A lone arginine at the end of a helix stands out in this site, which is otherwise built largely of aromatic, small and uncharged residues. The target is a bacterial SCP domain-containing protein, and the binder is a 120-residue nanobody, numbered sequentially along its chain rather than by an antibody scheme. All structures and changes in binding described here are computed by a model, not measured.

Target: MLRLTNEARSVARTCGDTAYPAVPPVMGDGRLDAAADAHAVDMGTRAYFSHTSLDGRSPGDRITAAGYAWRTYGENIAAGYGSPGAVVQGWLASAGHCRNLMNPAFTQLGVGHADVPGSPYGDYWVQNFATPAA

Starting nanobody: EVQLVESGGGLVQAGGSLRLSCAASGFTFSINPVTWYRQAPGKEREWVAAIASRDYTDYADSVKGRFTISRDNSKNTVYLQMNSLKPEDTAVYYCNVEVIENLFDISDYWGQGTQVTVSS

Structure prediction before any mutation:
Amino acid sequence: MLRLTNEARSVARTCGDTAYPAVPPVMGDGRLDAAADAHAVDMGTRAYFSHTSLDGRSPGDRITAAGYAWRTYGENIAAGYGSPGAVVQGWLASAGHCRNLMNPAFTQLGVGHADVPGSPYGDYWVQNFATPAA
Amino acid sequence: EVQLVESGGGLVQAGGSLRLSCAASGFTFSINPVTWYRQAPGKEREWVAAIASRDYTDYADSVKGRFTISRDNSKNTVYLQMNSLKPEDTAVYYCNVEVIENLFDISDYWGQGTQVTVSS
């Protein structure tokens, strides 16, 4: 997913009515990965789909709990897609998700995926974009 | 069109009980969590309780053991049973739902709120 995200960022595109130039690649981060993966698992195992965890935590709270001090963050989530390519294309087709993908303020990315058989959608995907405070 | 209507608020003495309702129209409660928030004057909105589609629930520490969230899918309604009420529970209570528009878009809907006032 990191490679596909950076491929999308490398091309100028319009997200809804907002034009973006090609933007620098984001770097992977293990703490952002941990936050994204845990949220994907929780959504599948506790049968919900939301940016807010069932315990009331925001994406920023989850990133902070993973040890990442953020200045800014963004989150994209998706469910029911069987491949990362399909997920990234789905996000690019949605104005708000596309704006997160193309946001030049983000410098790092964590990715999460959970395959939860018996859950409402089966597969859950999370992107946590961020820029460190320092 | 999605609409949420809270009801059941009012004035109650400390130690009393109230049951709040959140009735939905324009969608059915499904896999989307339904969440109660509250906001006292001059304070930030506080998360209170949530219920997921398979009746997984979670509560803020300040209300755990006193409040119970439940759902009646036949009436498309979520309830918050509030027992052992304290003056610090005084707030406007809001229900919130995030409705899945497709496999990745979420629309965020709020009711207008219902006032709960707990007198000492």
């Amino acid at each position: 997913m990191l490679r596909l995200t950076n491929e999308a960022r490398s091309v100028a595109r319009t997200c809804g009515d907002t034009a973006y130039p090609a933007v620098p690649p984001v770097m992977g981060d293990g703490r952002l990965d941990a936050a994204a993966d845990a949220h994907a698992v929780d959504m599948g195992t506790r049968a919900y789909f939301s940016h807010t965890s069932l315990d009331g935590r925001s994406p920023g709270d989850r990133i902070t709990a993973a040890g990442y001090a953020w200045r800014t963050y963004g989150e994209n989530i998706a469910a029911g897609y069987g491949s990362p390519g399909a997920v990234v294309q789905g996000w690019l087709a949605s104005a708000g998700h596309c704006r997160n993908l193309m946001n030049p303020a983000f410098t790092q990315l964590g990715v999460g995926h959970a395959d939860v058989p018996g859950s409402p959608y089966g597969d859950y995907w999370v992107q946590n974009f961020a820029t460190p405070a320092a | 069109e999605v609409q949420l209507v809270e009801s059941g608020g009012g004035l109650v003495q400390a130690g009393g009980s109230l049951r709040l309702s959140c009735a939905a129209s324009g969608f059915t409660f499904s896999i989307n969590p339904v969440t109660w928030y509250r906001q006292a004057p001059g304070k930030e909105r506080e998360w209170v309780a949530a219920i997921a589609s398979r009746d997984y629930t979670d509560y803020a520490d300040s209300v755990k053991g006193r409040f119970t969230i439940s759902r009646d899918n036949s009436k498309n309604t979520v309830y918050l049973q509030m027992n052992s009420l304290k003056p610090e529970d005084t707030a406007v209570y809001y229900c919130n739902v995030e409705v899945i528009e497709n496999l990745f878009d979420i629309s965020d809907y709020w009711g207008q709120g219902t006032q709960v006032t707990v007198s000492s």

The arginine is the target's R46. In the starting model, the binder's CDR2 lies against it and the neighboring loop, while CDR3 reaches across the target's F49 toward a strand and the helical residues W91 and H97. Each round tests an edit to the binder against the baseline, the best design so far.

Round 1 changes A to G at position 52, in CDR2, and the design comes out behind in the prediction. The alanine packs against the target's L54, whereas the glycine variant cannot be placed reliably on the target. Removing the methyl group plausibly costs a small hydrophobic contact and loosens the loop.

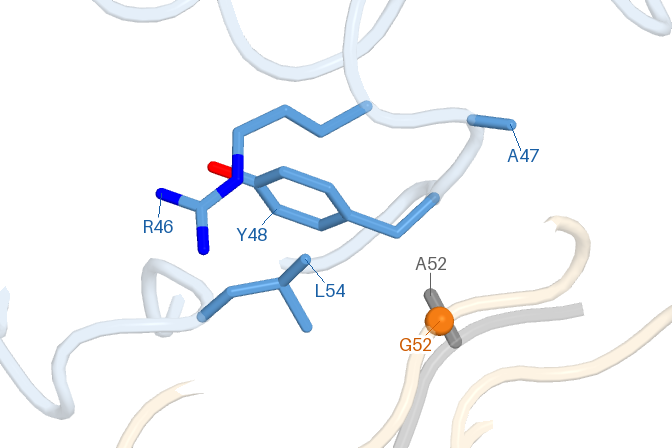
A to G at binder position 52 beside target R46, A47, Y48 and L54, with the old side chain gray, the new one orange and target residues blue. Each close-up shows one of several predicted models, with close polar atoms joined by dashes; a bond that most other predictions lack is treated as absent in the text.

Round 2 tries R to L at position 54, also in CDR2, and predicted affinity is lower. The binder's arginine rests against the target's A47 and P120 and hydrogen-bonds to the backbone of G118. Leucine is shorter and has no side-chain donor, which may be why no convincing complex emerges.

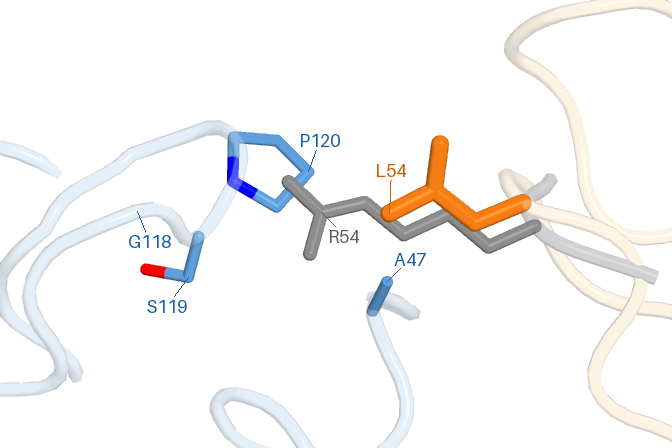
R to L at binder position 54, with target A47, G118, S119 and P120.

In round 3, A to K at position 52 makes the design much less likely to bind, by the model. The binding geometry becomes uncertain. A long, charged side chain probably fits poorly where a methyl group meets the target's L54.

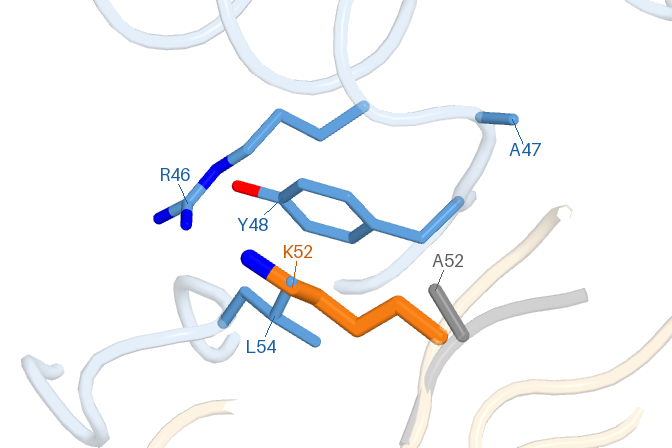
A to K at binder position 52, laid onto the earlier pose, with target R46, A47, Y48 and L54.

Round 4 moves to CDR3 with L to V at position 103, which is predicted to impair binding. The leucine packs against the target's A79, Y81 and Y121, and its backbone hydrogen-bonds to that of A79. The variant has no dependable pose, but valine's shorter reach and branching close to the backbone could disturb both kinds of contact.

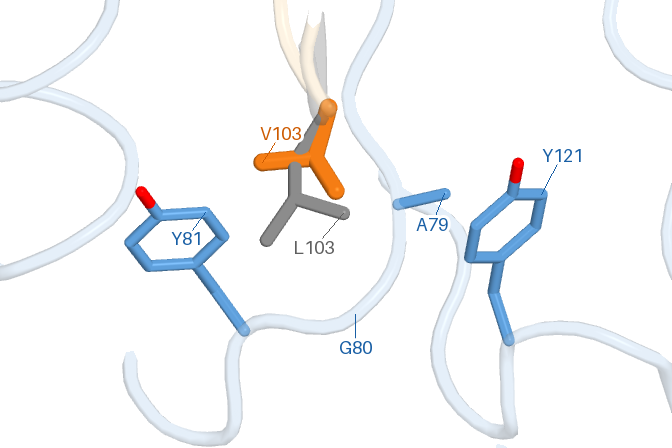
L to V at binder position 103, with target A79, G80, Y81 and Y121.

Round 5 tests A to Y at position 52, and the design falls far behind in the prediction. The model settles on no clear arrangement. Tyrosine, like lysine, is much larger than alanine, so limited room beside the target's L54 is a likely common cause.

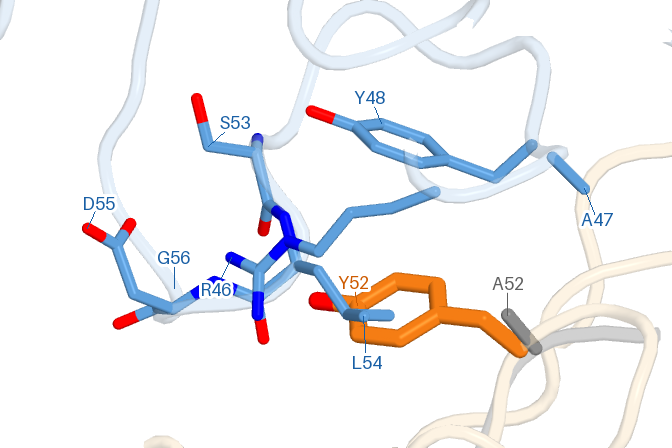
A to Y at binder position 52, laid onto the earlier pose, with target R46, A47, Y48 and the stretch from S53 to G56.

With R to W at position 54 in round 6, predicted affinity is much lower. No trustworthy pose shows what replaces the contacts with the target's A47, G118 and P120. Tryptophan can donate a hydrogen bond, but its rigid rings presumably cannot follow the path of a flexible arginine.

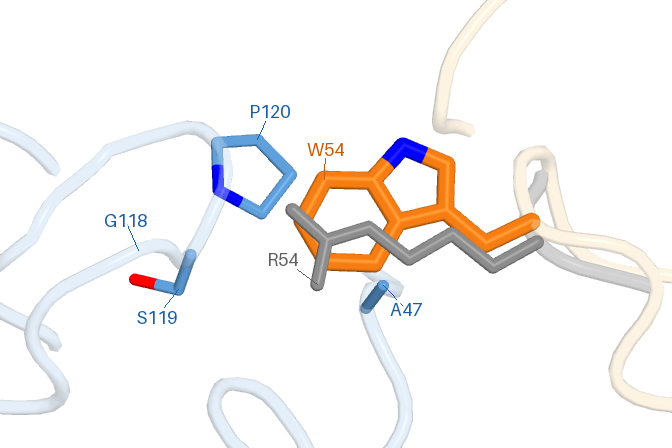
R to W at binder position 54, with target A47, G118, S119 and P120.

Round 7 makes the edit D to K at position 58, in CDR2, and is predicted to impair binding severely. The aspartate forms a salt bridge with the target's R46 and lies against its L54 and D55. The variant's placement is unresolved, but reversing the charge would be expected to turn attraction to R46 into repulsion.

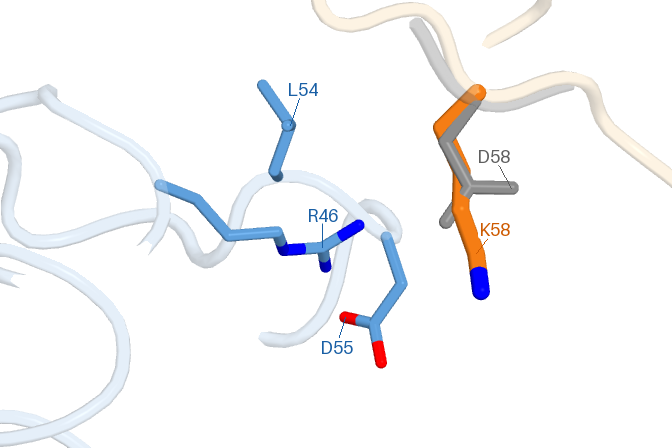
D to K at binder position 58, laid onto the earlier pose, with target R46, L54 and D55.

In round 8, A to V at position 50, in CDR2, leaves the design far less likely to bind, by the model. The alanine only grazes the target's L54, and the valine variant yields no reliable complex. So faint a contact does not explain the loss, though crowding by the branched side chain is possible.

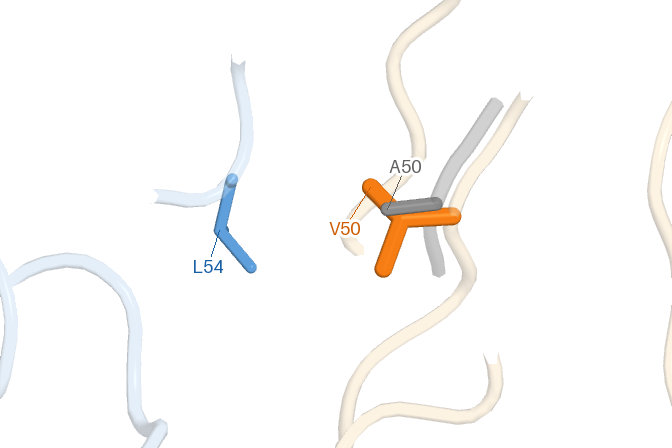
A to V at binder position 50, with target L54.

Round 9 changes E to M at position 98, in CDR3, and predicted affinity drops sharply. The glutamate hydrogen-bonds to the target's S50, while the methionine variant cannot be positioned with confidence. Methionine has similar length but is a poor acceptor, suggesting that this spot needs a polar partner.

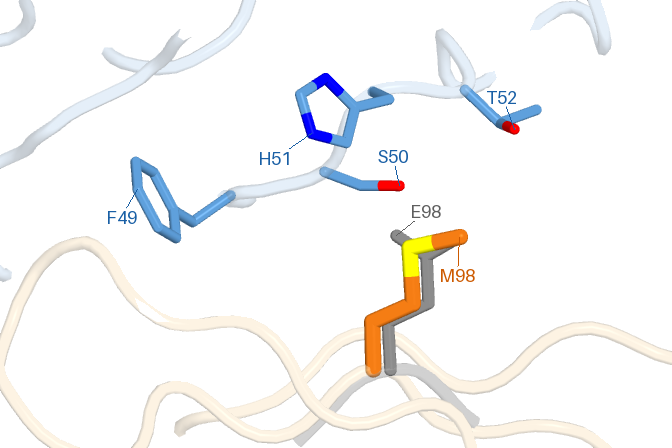
E to M at binder position 98, with target F49, S50, H51 and T52.

Round 10 tries F to I at position 104, in CDR3, and the design comes out ahead in the prediction. Isoleucine keeps phenylalanine's packing against the target's A78, Y81, G90 and W91 and the backbone hydrogen bond to H97, but no longer packs against S94 or H97.

Elsewhere, the binder's D105 loses its hydrogen bond to H97 and its I106 stops packing against the target's S50, while its S53 gains a backbone-to-backbone hydrogen bond with the target's A47. The smaller side chain may let the whole nanobody seat better, although the contacts alone do not establish this. I104 joins the baseline.

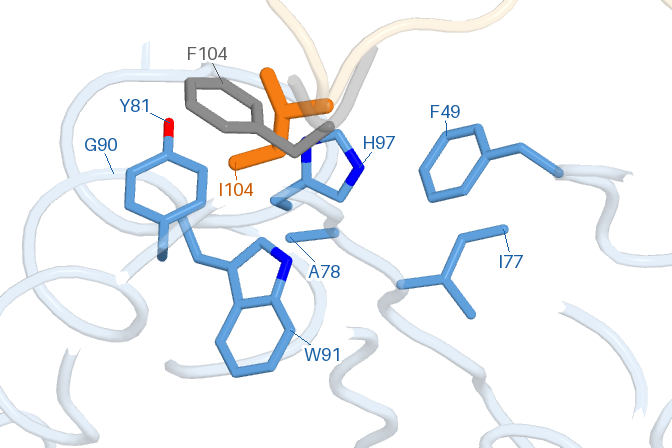
F to I at binder position 104, with target F49, I77, A78, Y81, G90, W91 and H97.

In round 11, P to I at position 33, in CDR1, is predicted to improve binding. Proline packs against the target's Y48, and isoleucine keeps that contact while also reaching the target's L54. Bridging these hydrophobic side chains probably buries more nonpolar surface. The baseline now carries I33 and I104.

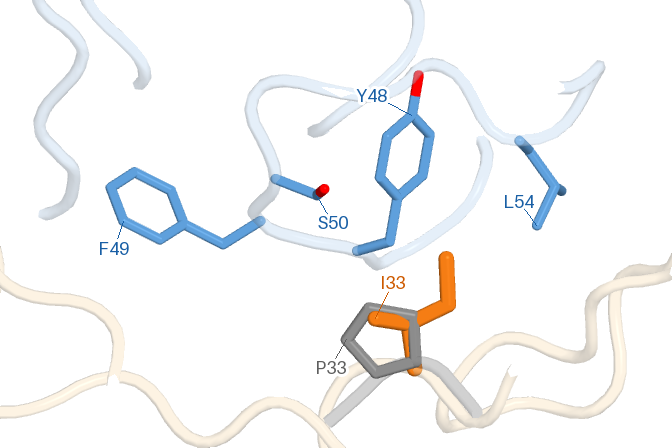
P to I at binder position 33, with target Y48, F49, S50 and L54.

Round 12 tests R to G at position 54, and the design is less likely to bind, by the model. In this baseline the arginine packs against the target's S119 as well as A47 and P120, and still bonds to the G118 backbone. Glycine merely brushes A47, leaving the loop from G118 to P120 without this partner.

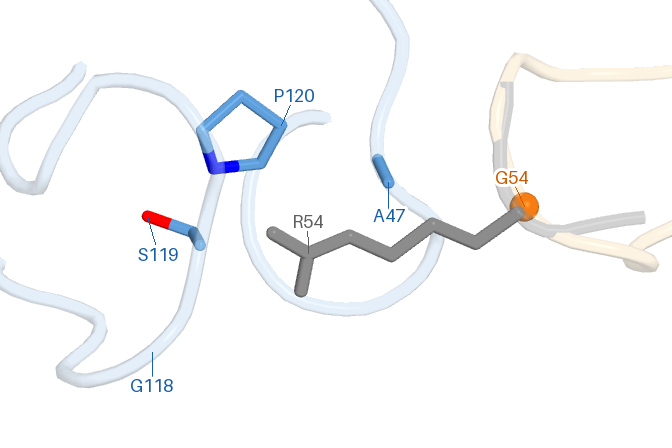
R to G at binder position 54, with target A47, G118, S119 and P120.

Round 13 makes the edit R to T at position 54, which comes out far behind in the prediction. Threonine packs against the target's A47 but misses G118, S119 and P120, and the binder's S53 loses its backbone-to-backbone bond with A47. That extra disturbance may be why it fares worse than glycine. Taken together, the variants suggest that this position needs arginine's combination of reach, flexibility and hydrogen-bond donors.

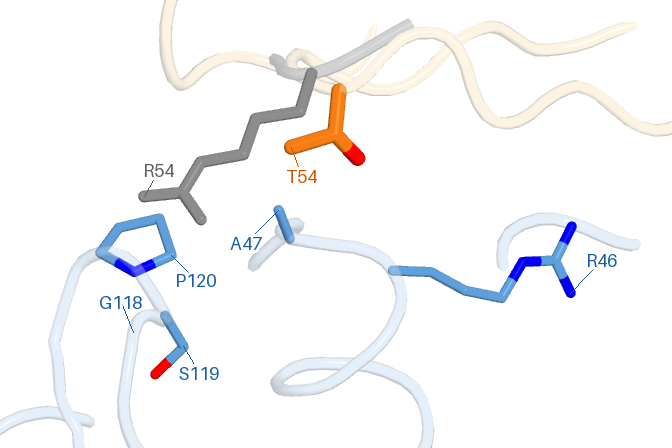
R to T at binder position 54, with target R46, A47, G118, S119 and P120.

Round 14 repeats A to G at position 52 on the updated baseline, and predicted affinity is lower. This time the pose is interpretable: alanine's packing against the target's L54 gives way to glancing contact with R46, A47, Y48 and L54. Glycine appears too small for this space, just as lysine and tyrosine appear too large.

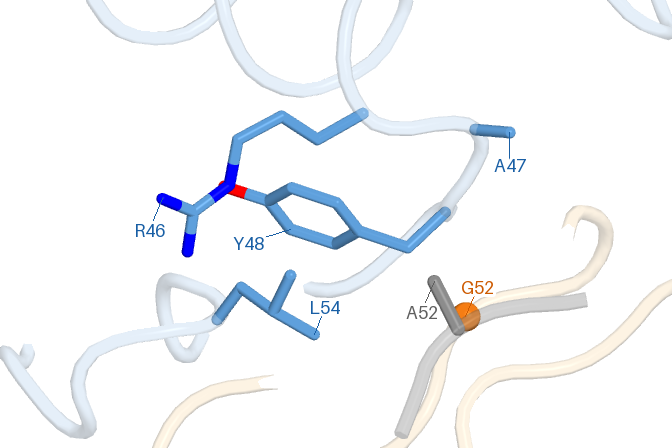
A to G at binder position 52, with target R46, A47, Y48 and L54.

In round 15, N to I at position 102, in CDR3, is predicted to impair binding. Asparagine only skims the target's Y81, and isoleucine makes no consistent contact. The binder's L103 regains packing against the target's A79, but I104 loses its packing against Y81. The edit may therefore act by reshaping the loop, since asparagine tolerates backbone turns that isoleucine resists.

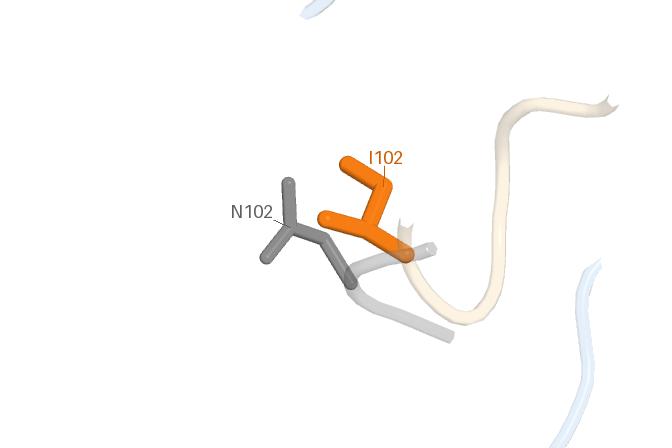
N to I at binder position 102, with no target residue close enough to be drawn.

Round 16 changes Y to L at position 56, in CDR2, and the design comes out behind in the prediction. Both side chains pack against the target's R46. With leucine, however, the binder's S53 loses its backbone-to-backbone bond with A47, and its R54 no longer packs against S119 or P120. A flat aromatic ring suits an arginine neighbor and may help hold the rest of CDR2 in place.

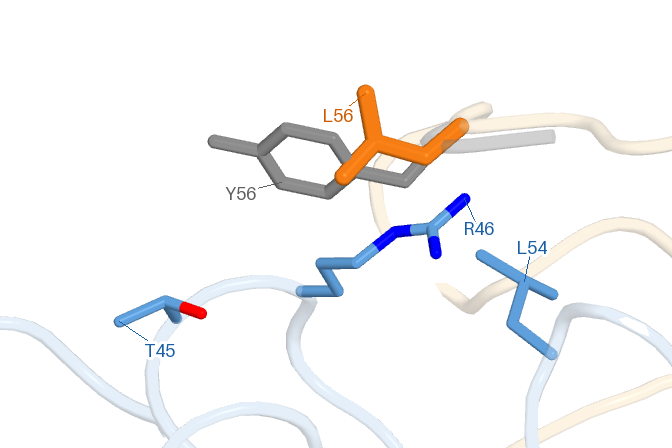
Y to L at binder position 56, with target T45, R46 and L54.

Round 17 tries N to T at position 32, in CDR1, and predicted affinity is much higher. Asparagine has no lasting contact with the target, whereas threonine packs against the target's F49 and hydrogen-bonds to its backbone. Threonine's methyl and hydroxyl groups plausibly serve these respective roles. T32 enters the baseline.

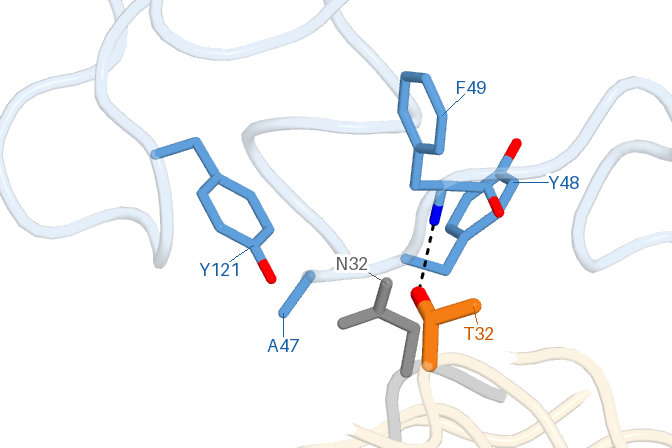
N to T at binder position 32, with target A47, Y48, F49 and Y121.

The best design overall carries T32, I33 and I104. It comes out far ahead of the starting nanobody in the prediction, and its interface is modelled with confidence.

Final nanobody: EVQLVESGGGLVQAGGSLRLSCAASGFTFSITIVTWYRQAPGKEREWVAAIASRDYTDYADSVKGRFTISRDNSKNTVYLQMNSLKPEDTAVYYCNVEVIENLIDISDYWGQGTQVTVSS

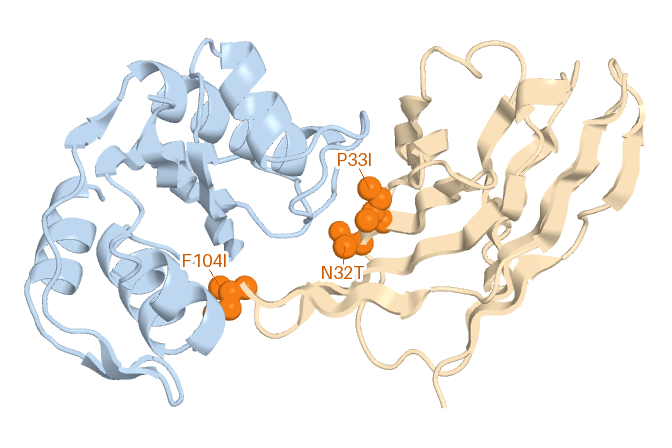
The whole final complex, with the target pale blue, the binder pale orange and the side chains that differ from the start as orange spheres.

Along the target's stretch from R46 to G56, the predictions favor a close fit with well-placed polar groups. The target's R46 is served by an acid at binder position 58 and an aromatic ring at 56, and its S50 by an acceptor such as glutamate at 98. Threonine at 32 engages both the backbone and the surface of the target's F49, while isoleucine at 33 spans its Y48 and L54, with alanines at 50 and 52 nearby. The binder's W47, S53, I100 and I106 also carry the modelled interface, though no edit tests them.

Beyond that stretch, the predictions favor arginine at binder position 54 to reach the target's G118 to P120, leucine at 103 against its A79 and Y121, and isoleucine over phenylalanine at 104 beside its Y81 and W91. They argue against added bulk at 50 or 52, glycine at 52, a positive charge at 58, shorter or rigid replacements at 54, shortening 103, and hydrophobic substitutes for the binder's polar E98 and N102.